Student: The target is a GGDEF domain-containing protein from an unclassified Vibrio.

Target sequence: ELTGCYSRFKGNQLIEQQIQRAQPFTLLYIDLDGFKAVNDEFGHDAGDKVLQITAQRILHLLDDGQFATRIGGDEVILCLPNIEDTKELEQFQSFLQHACRAPMFIHFQNVHIGLSVGLARFPHEGSCSDSLIQHADQMMYLTKRSRT

Starting minibinder: QTIEELSDEFKALAKELEDVLKKLGKAEDDDDDDDESEAFSLKMKAKLAIIEIMDIKQRKQEKEEAEEEAR

The two are predicted to dock like this:
Amino acid sequence: ELTGCYSRFKGNQLIEQQIQRAQPFTLLYIDLDGFKAVNDEFGHDAGDKVLQITAQRILHLLDDGQFATRIGGDEVILCLPNIEDTKELEQFQSFLQHACRAPMFIHFQNVHIGLSVGLARFPHEGSCSDSLIQHADQMMYLTKRSRT
Amino acid sequence: QTIEELSDEFKALAKELEDVLKKLGKAEDDDDDDDESEAFSLKMKAKLAIIEIMDIKQRKQEKEEAEEEAR
């Protein structure tokens, strides 16, 4: 896989395994703000580089047992079984935003993207993979639309 | 940003990472609740430092390739 993230099918399978173990976890649904503009302005090769760099930044923030799944062109889900403390979750999101907002040098251009992030906590916000993903997606979308 | 400036940033981040890892080792050996919260923050700082080092390496490689192609 170009990004090093799990496929949608494998990621969903792993999330269901966490649910079957009855182990609490948090899902983060991530959308790359400005990704389409990068493709439009600099071409798909640049977009692929943005995805590669962003995914590697994300993967290096993960701890053992945590994982990332790419479910679309610019959409990634993180599964975080070992973070349930609200303070730690807020810190993780802060580090995530900081790491991914750093500029990228791609094709001699200084490229920036942002992240829109939504959360869903098992078991609090859903009982199966699909409902958790839908909840996190909705929360991510609301965050994206509320920015001015 | 010059290759020399990027090399200086790399050295500074490498020292920061070394210092963070030493503090993390002490925090993880302690069973105080405050030390557990500090250990999480230090772990995240170490991960961020690694990411920043990777970014510097990529920038240096791009600048070196650009200078080579300009010859």

Tutor: All structures and binding outcomes here come from computed models of the complex, and none is measured.

Student: What does the substitution R59Q do?

Tutor: Arg59, in the binder's second helix, rests against Phe105 on a target strand. The design scores about level with the parent sequence, which stays. Gln59 still touches Phe105, although binder Gln58 loses its hydrogen bond to that residue's backbone. The contact apparently does not require a positive charge.

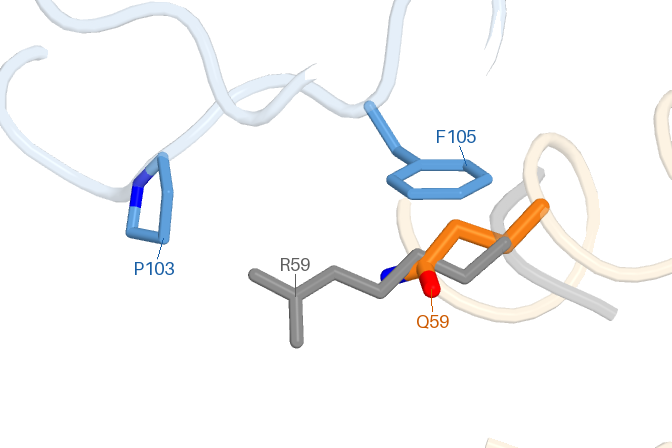
R59Q is shown near target Pro103 and Phe105, with the old side chain gray, the new one orange and target residues blue. Throughout, dashed lines are the polar contacts of just the one model drawn; the description keeps to bonds found in a majority of the models.

Student: What about R59F together with E62Y?

Tutor: Binder Arg59 lies on target Phe105, while Glu62 only grazes the target from Phe105 to Phe108. Predicted binding is weaker, so both substitutions are dropped. Phe59 keeps the Phe105 contact, and Tyr62 packs against Phe105 and Phe108 and hydrogen bonds to the Phe108 backbone. Binder Gln58 again loses its hydrogen bond. The added aromatic contacts bring no net benefit, and neither substitution can be singled out.

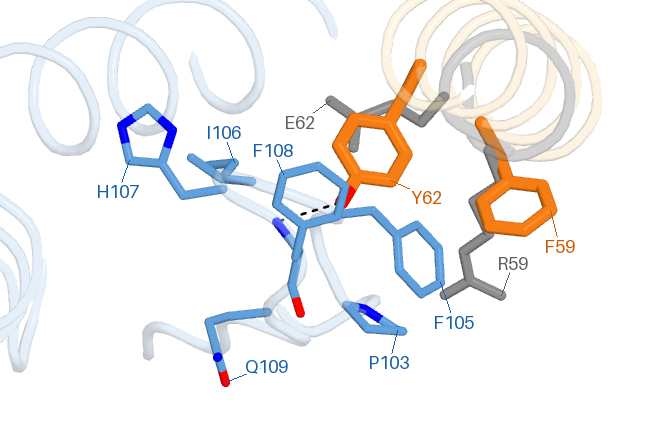
R59F and E62Y are shown with target Pro103 and Phe105 through Gln109.

Student: How does E52M fare?

Tutor: Binder Glu52 only brushes target His98. This design scores below the parent sequence and is set aside. Met52 finds no stable partner, though binder Phe40 gains contact with target Phe92. Trading a charge for an exposed hydrophobic side chain may cost something while burying nothing.

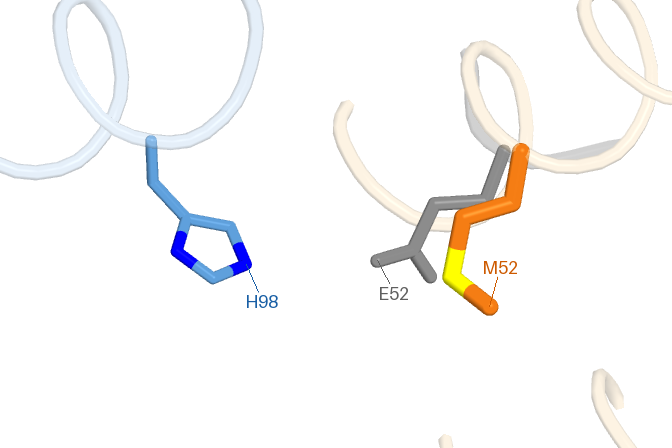
E52M is shown beside target His98.

Student: And D55E?

Tutor: Binder Asp55 forms a salt bridge with Arg57 on a target helix. The modelled interface improves, and this design becomes the parent sequence. Glu55 keeps the bridge, and its extra methylene may let the carboxylate meet the arginine more comfortably. The gain comes even though binder Gln58 loses its bond to target Phe105 and binder Ala66 leaves target Phe108, so those contacts seem dispensable.

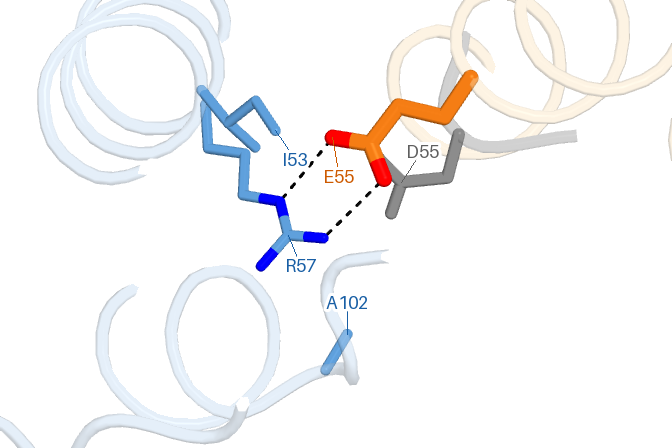
D55E is shown with target Ile53, Arg57 and Ala102.

Student: What happens with K47R?

Tutor: Binder Lys47 lies against target Leu61 and hydrogen bonds to the backbone of Leu62, in the adjoining loop. Predicted binding is essentially unchanged, and the parent sequence stays. Arg47 touches target His60, Leu61 and Asp63, shifts the backbone bond to Leu61 and forms a salt bridge with Asp63. Binder Lys43 already pairs with that aspartate, so a second positive partner may add little.

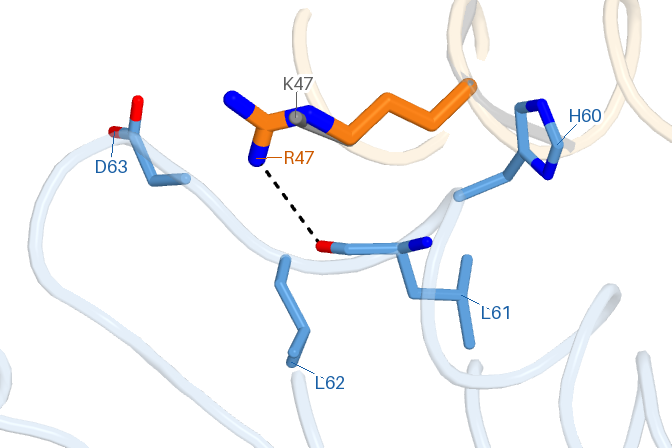
K47R is shown with target His60, Leu61, Leu62 and Asp63.

Student: What do K43L and L48I do together?

Tutor: Binder Lys43 makes that bridge to Asp63, and Leu48 sits against Phe95, His98 and Ala99 on a target helix. The modelled interface deteriorates, and the pair is discarded. Leu43 hardly reaches Asp63, while Ile48 keeps all of leucine's partners. New contacts from binder Ser37 to target Gln91 and binder Phe40 to target Phe92 do not compensate. The lost charge pair could be responsible, as could isoleucine's branched shape, which suits a helix less well.

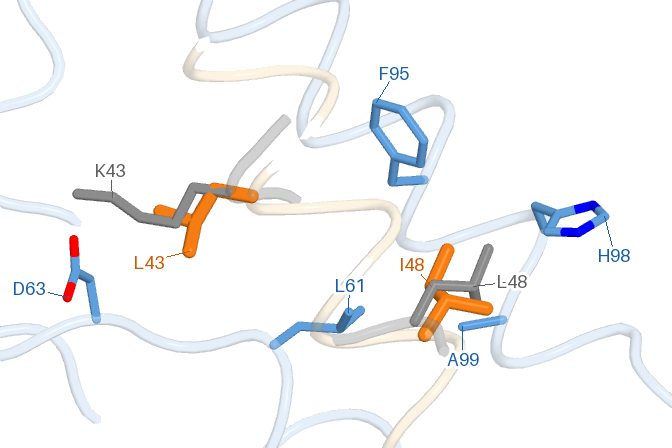
K43L and L48I are shown with target Leu61, Asp63, Phe95, His98 and Ala99.

Student: What if S37L is combined with K47R?

Tutor: Binder Ser37 makes only glancing contact with target Lys87 and Gln91, and Lys47 meets target Leu61 and the Leu62 backbone. Predicted binding is stronger, and both substitutions enter the parent sequence. Leu37 lies against target Lys87, Glu88 and Gln91, probably covering the nonpolar stretches of their side chains, and binder Phe40 picks up target Phe92. Arg47 touches Leu61 and takes over the Asp63 salt bridge from Lys43. Since K47R alone made little difference, the leucine likely drives the gain, by itself or in concert with the arginine.

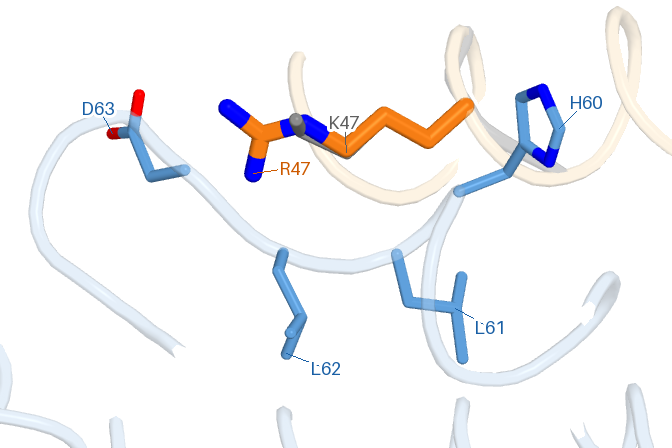
K47R, one of the two substitutions, is shown with target His60, Leu61, Leu62 and Asp63.

Student: What comes of E36A?

Tutor: Binder Glu36 is at the fringe of the interface, just touching target Glu88. The design scores much the same as the parent sequence and is not kept. Ala36 is equally marginal. Removing one of two neighboring negative charges might be expected to help, but they seem to interact too little to matter.

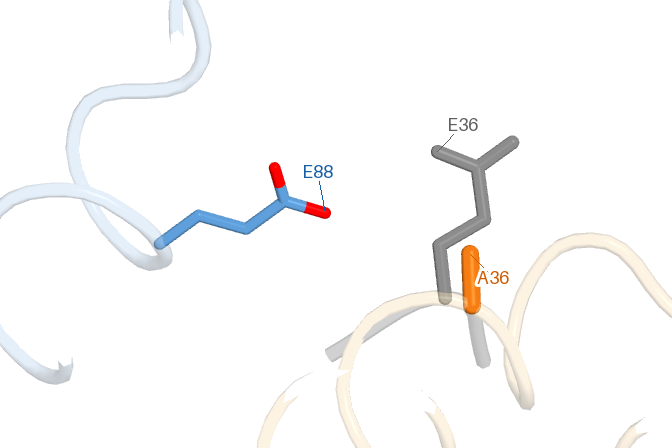
E36A is shown beside target Glu88.

Student: How about F40L with I51V?

Tutor: Binder Phe40 nestles among target Ile83, Glu88, Gln91 and Phe92, and Ile51 lies against target Arg57, His60 and Leu61. This design scores far below the parent sequence, which stays. The prediction no longer places the binder reliably, so there are no new contacts to interpret. Shrinking two hydrophobic side chains may loosen both patches at once, but their shares cannot be separated.

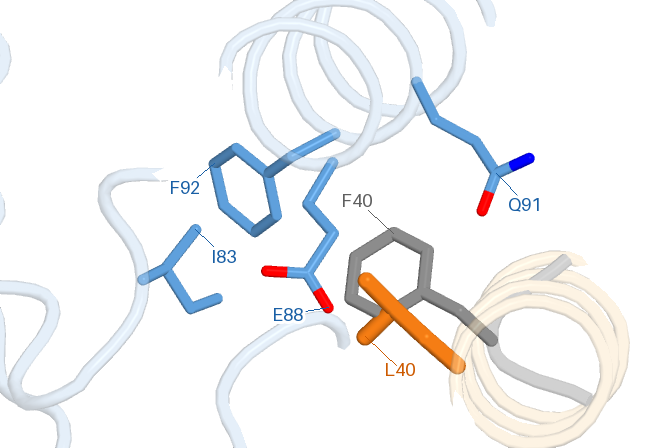
F40L, one of the two substitutions, is shown with target Ile83, Glu88, Gln91 and Phe92.

Student: What does A66R do?

Tutor: In the parent sequence, binder Ala66 has no lasting contact with the target. The modelled interface holds about steady, and the substitution is not adopted. Arg66 is long enough to reach target Phe108, but a contact this far out probably contributes little.

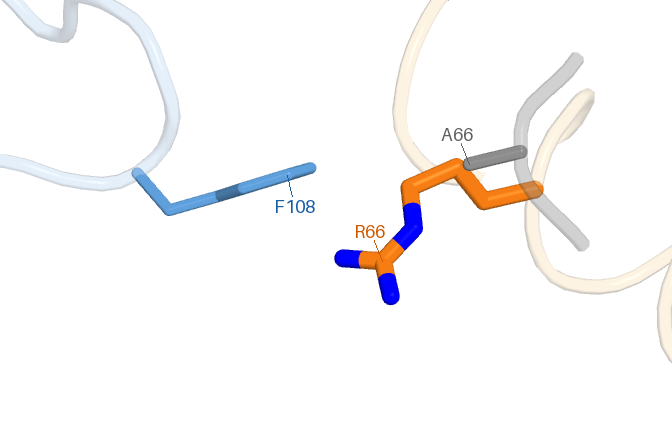
A66R is shown beside target Phe108.

Student: And S41Y?

Tutor: Binder Ser41 lightly touches target Gln91 and Phe95. Predicted binding is much weaker, so serine stays. With Tyr41, the model finds no dependable arrangement of the complex. The position lies between binder Leu37 and Met44 along the contact face, and a bulky ring may not fit against the target helix there. Light contact need not mean spare room.

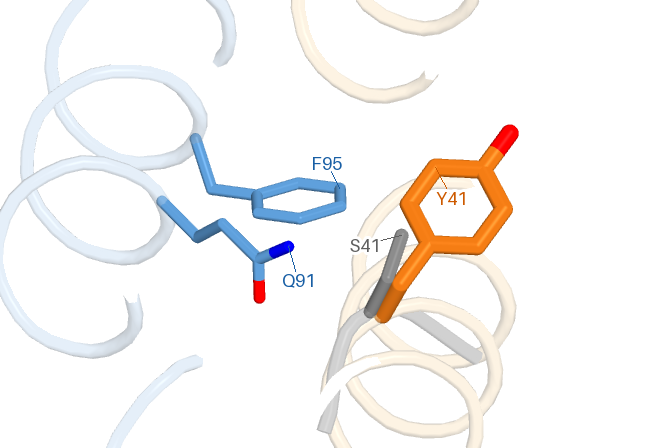
S41Y is shown with target Gln91 and Phe95.

Student: What about E9L together with R59Q?

Tutor: Glu9, in the binder's first helix, has no regular target partner, and Arg59 rests on target Phe105. The design scores far below the parent sequence and is dropped. Leu9 stays clear of the target, and Gln59 keeps Phe105. Binder Lys43, Leu48 and Glu55 even add interactions with target Asp63, Phe95 and Arg57, respectively, so the contacts do not explain the result. R59Q was neutral in an earlier parent sequence, which casts suspicion on E9L, perhaps through the binder's own fold, without establishing it.

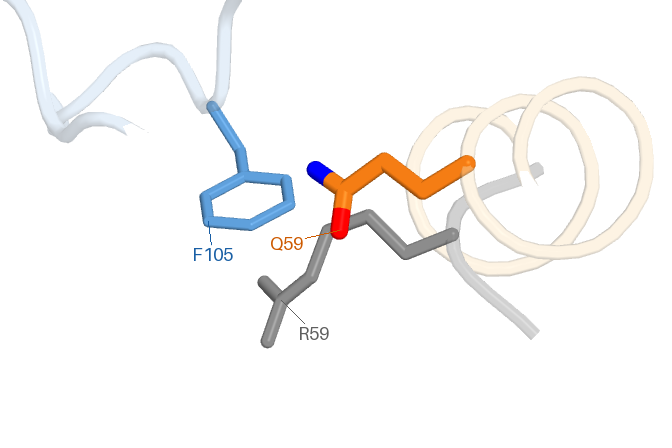
R59Q, one of the two substitutions, is shown beside target Phe105.

Student: How do M44L and M54H fare?

Tutor: Binder Met44 reaches into a hydrophobic patch formed by target Leu61, Phe92 and Phe95, and Met54 leans on target His60. The modelled interface deteriorates sharply, and neither substitution is kept. Leu44 retains the phenylalanines but misses Leu61, His54 has no consistent partner, and binder Phe40 loses Phe92. Methionine's flexible reach may matter at either position or both.

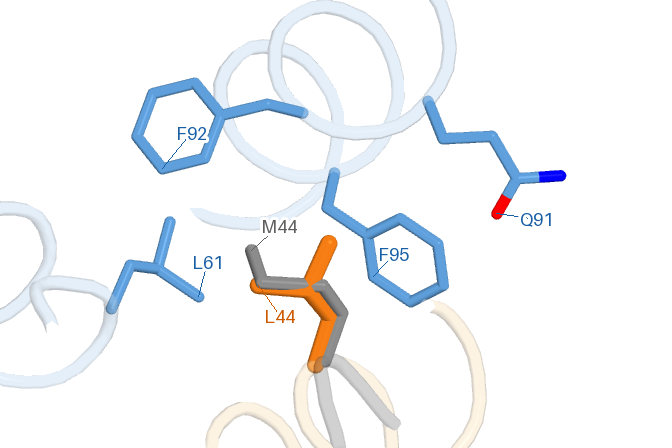
M44L, one of the two substitutions, is shown with target Leu61, Gln91, Phe92 and Phe95.

Student: What happens with M44F and I51V?

Tutor: Binder Met44 spans target Leu61, Phe92 and Phe95, while Ile51 covers target Arg57, His60 and Leu61. Predicted binding is weaker, so the parent sequence stands. Phe44 keeps methionine's partners, but Val51 loses Leu61. Binder Phe40 slips off Phe92, and Arg47 packs less against target Asp63 as Lys43 regains its bridge there. The rigid ring may displace its neighbors, or the shorter valine may leave a gap.

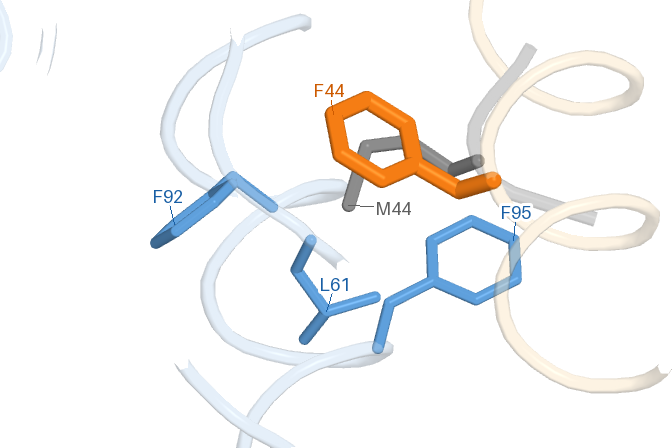
M44F, one of the two substitutions, is shown with target Leu61, Phe92 and Phe95.

Student: And M44V alone?

Tutor: This replaces only the binder methionine that touches target Leu61, Phe92 and Phe95. The design scores far below the parent sequence and is discarded. No trustworthy binding position emerges. Valine is probably too short to span the patch, and it is also less favorable in a helix. Hydrophobicity alone does not seem to be enough here.

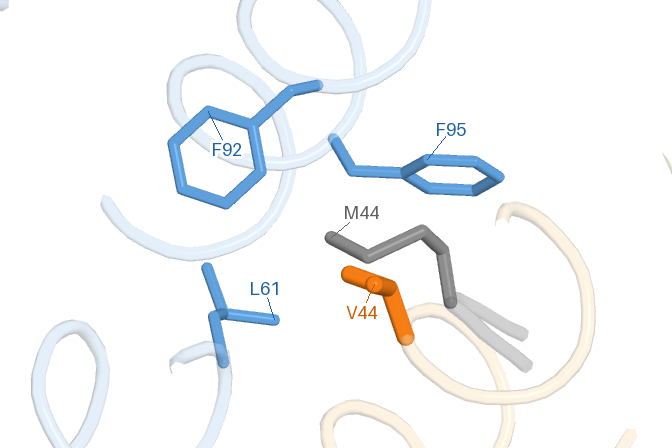
M44V is shown with target Leu61, Phe92 and Phe95.

Student: What do E36Q and F40N do?

Tutor: Binder Glu36 skims target Glu88, and Phe40 sits among target Ile83, Glu88, Gln91 and Phe92. The modelled interface deteriorates, and both are dropped. Gln36 makes no sustained contact, and Asn40 exchanges the ring's packing for a hydrogen bond to Glu88. Binder Leu37 adds a backbone hydrogen bond to target Gln91, and Leu48 gains target Leu61 and Phe95, without making up the difference. Because position 36 tolerated alanine, losing the ring is the likelier cause, though it is not isolated.

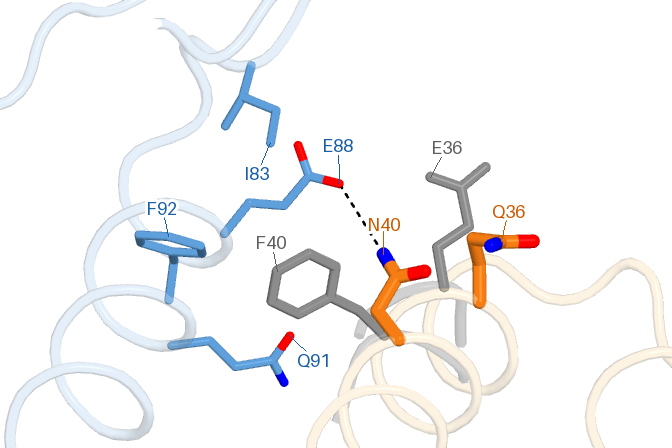
E36Q and F40N are shown with target Ile83, Glu88, Gln91 and Phe92.

Student: Which design is best overall?

Tutor: The one carrying S37L, K47R and D55E, which scores far above the start and has a confidently predicted interface.

Final sequence: QTIEELSDEFKALAKELEDVLKKLGKAEDDDDDDDELEAFSLKMKARLAIIEIMEIKQRKQEKEEAEEEAR

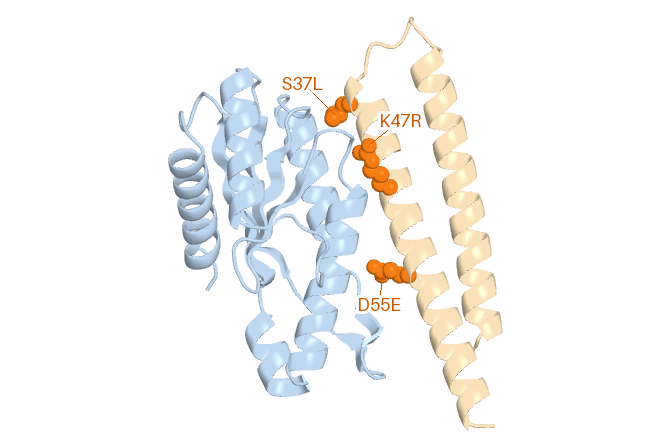
The final complex is shown with the target pale blue, the binder pale orange and the side chains that differ from the start as orange spheres.

Student: So what does this target want from a binder?

Tutor: The predictions favor one helix laying a hydrophobic stripe across the target's helices. The clearest requirement is at binder position 44, where long, flexible methionine spans target Leu61, Phe92 and Phe95. Around it, the favored design has leucine at 37 against Lys87, Glu88 and Gln91, phenylalanine at 40 beside Ile83 and Phe92, leucine at 48 on His98 and Ala99, isoleucine at 51 on Leu61 and methionine at 54 on His60. Those positions changed only in pairs, so their individual needs are less certain.

Charge pairs flank the stripe, with glutamate preferred over aspartate at binder position 55 facing target Arg57, and a positive side chain, here Arg47, meeting target Asp63. The models argue against a short branched residue at binder position 44, a bulky ring at 41 and an exposed methionine at 52. Extra contacts toward target Phe105 and Phe108 bring no predicted gain.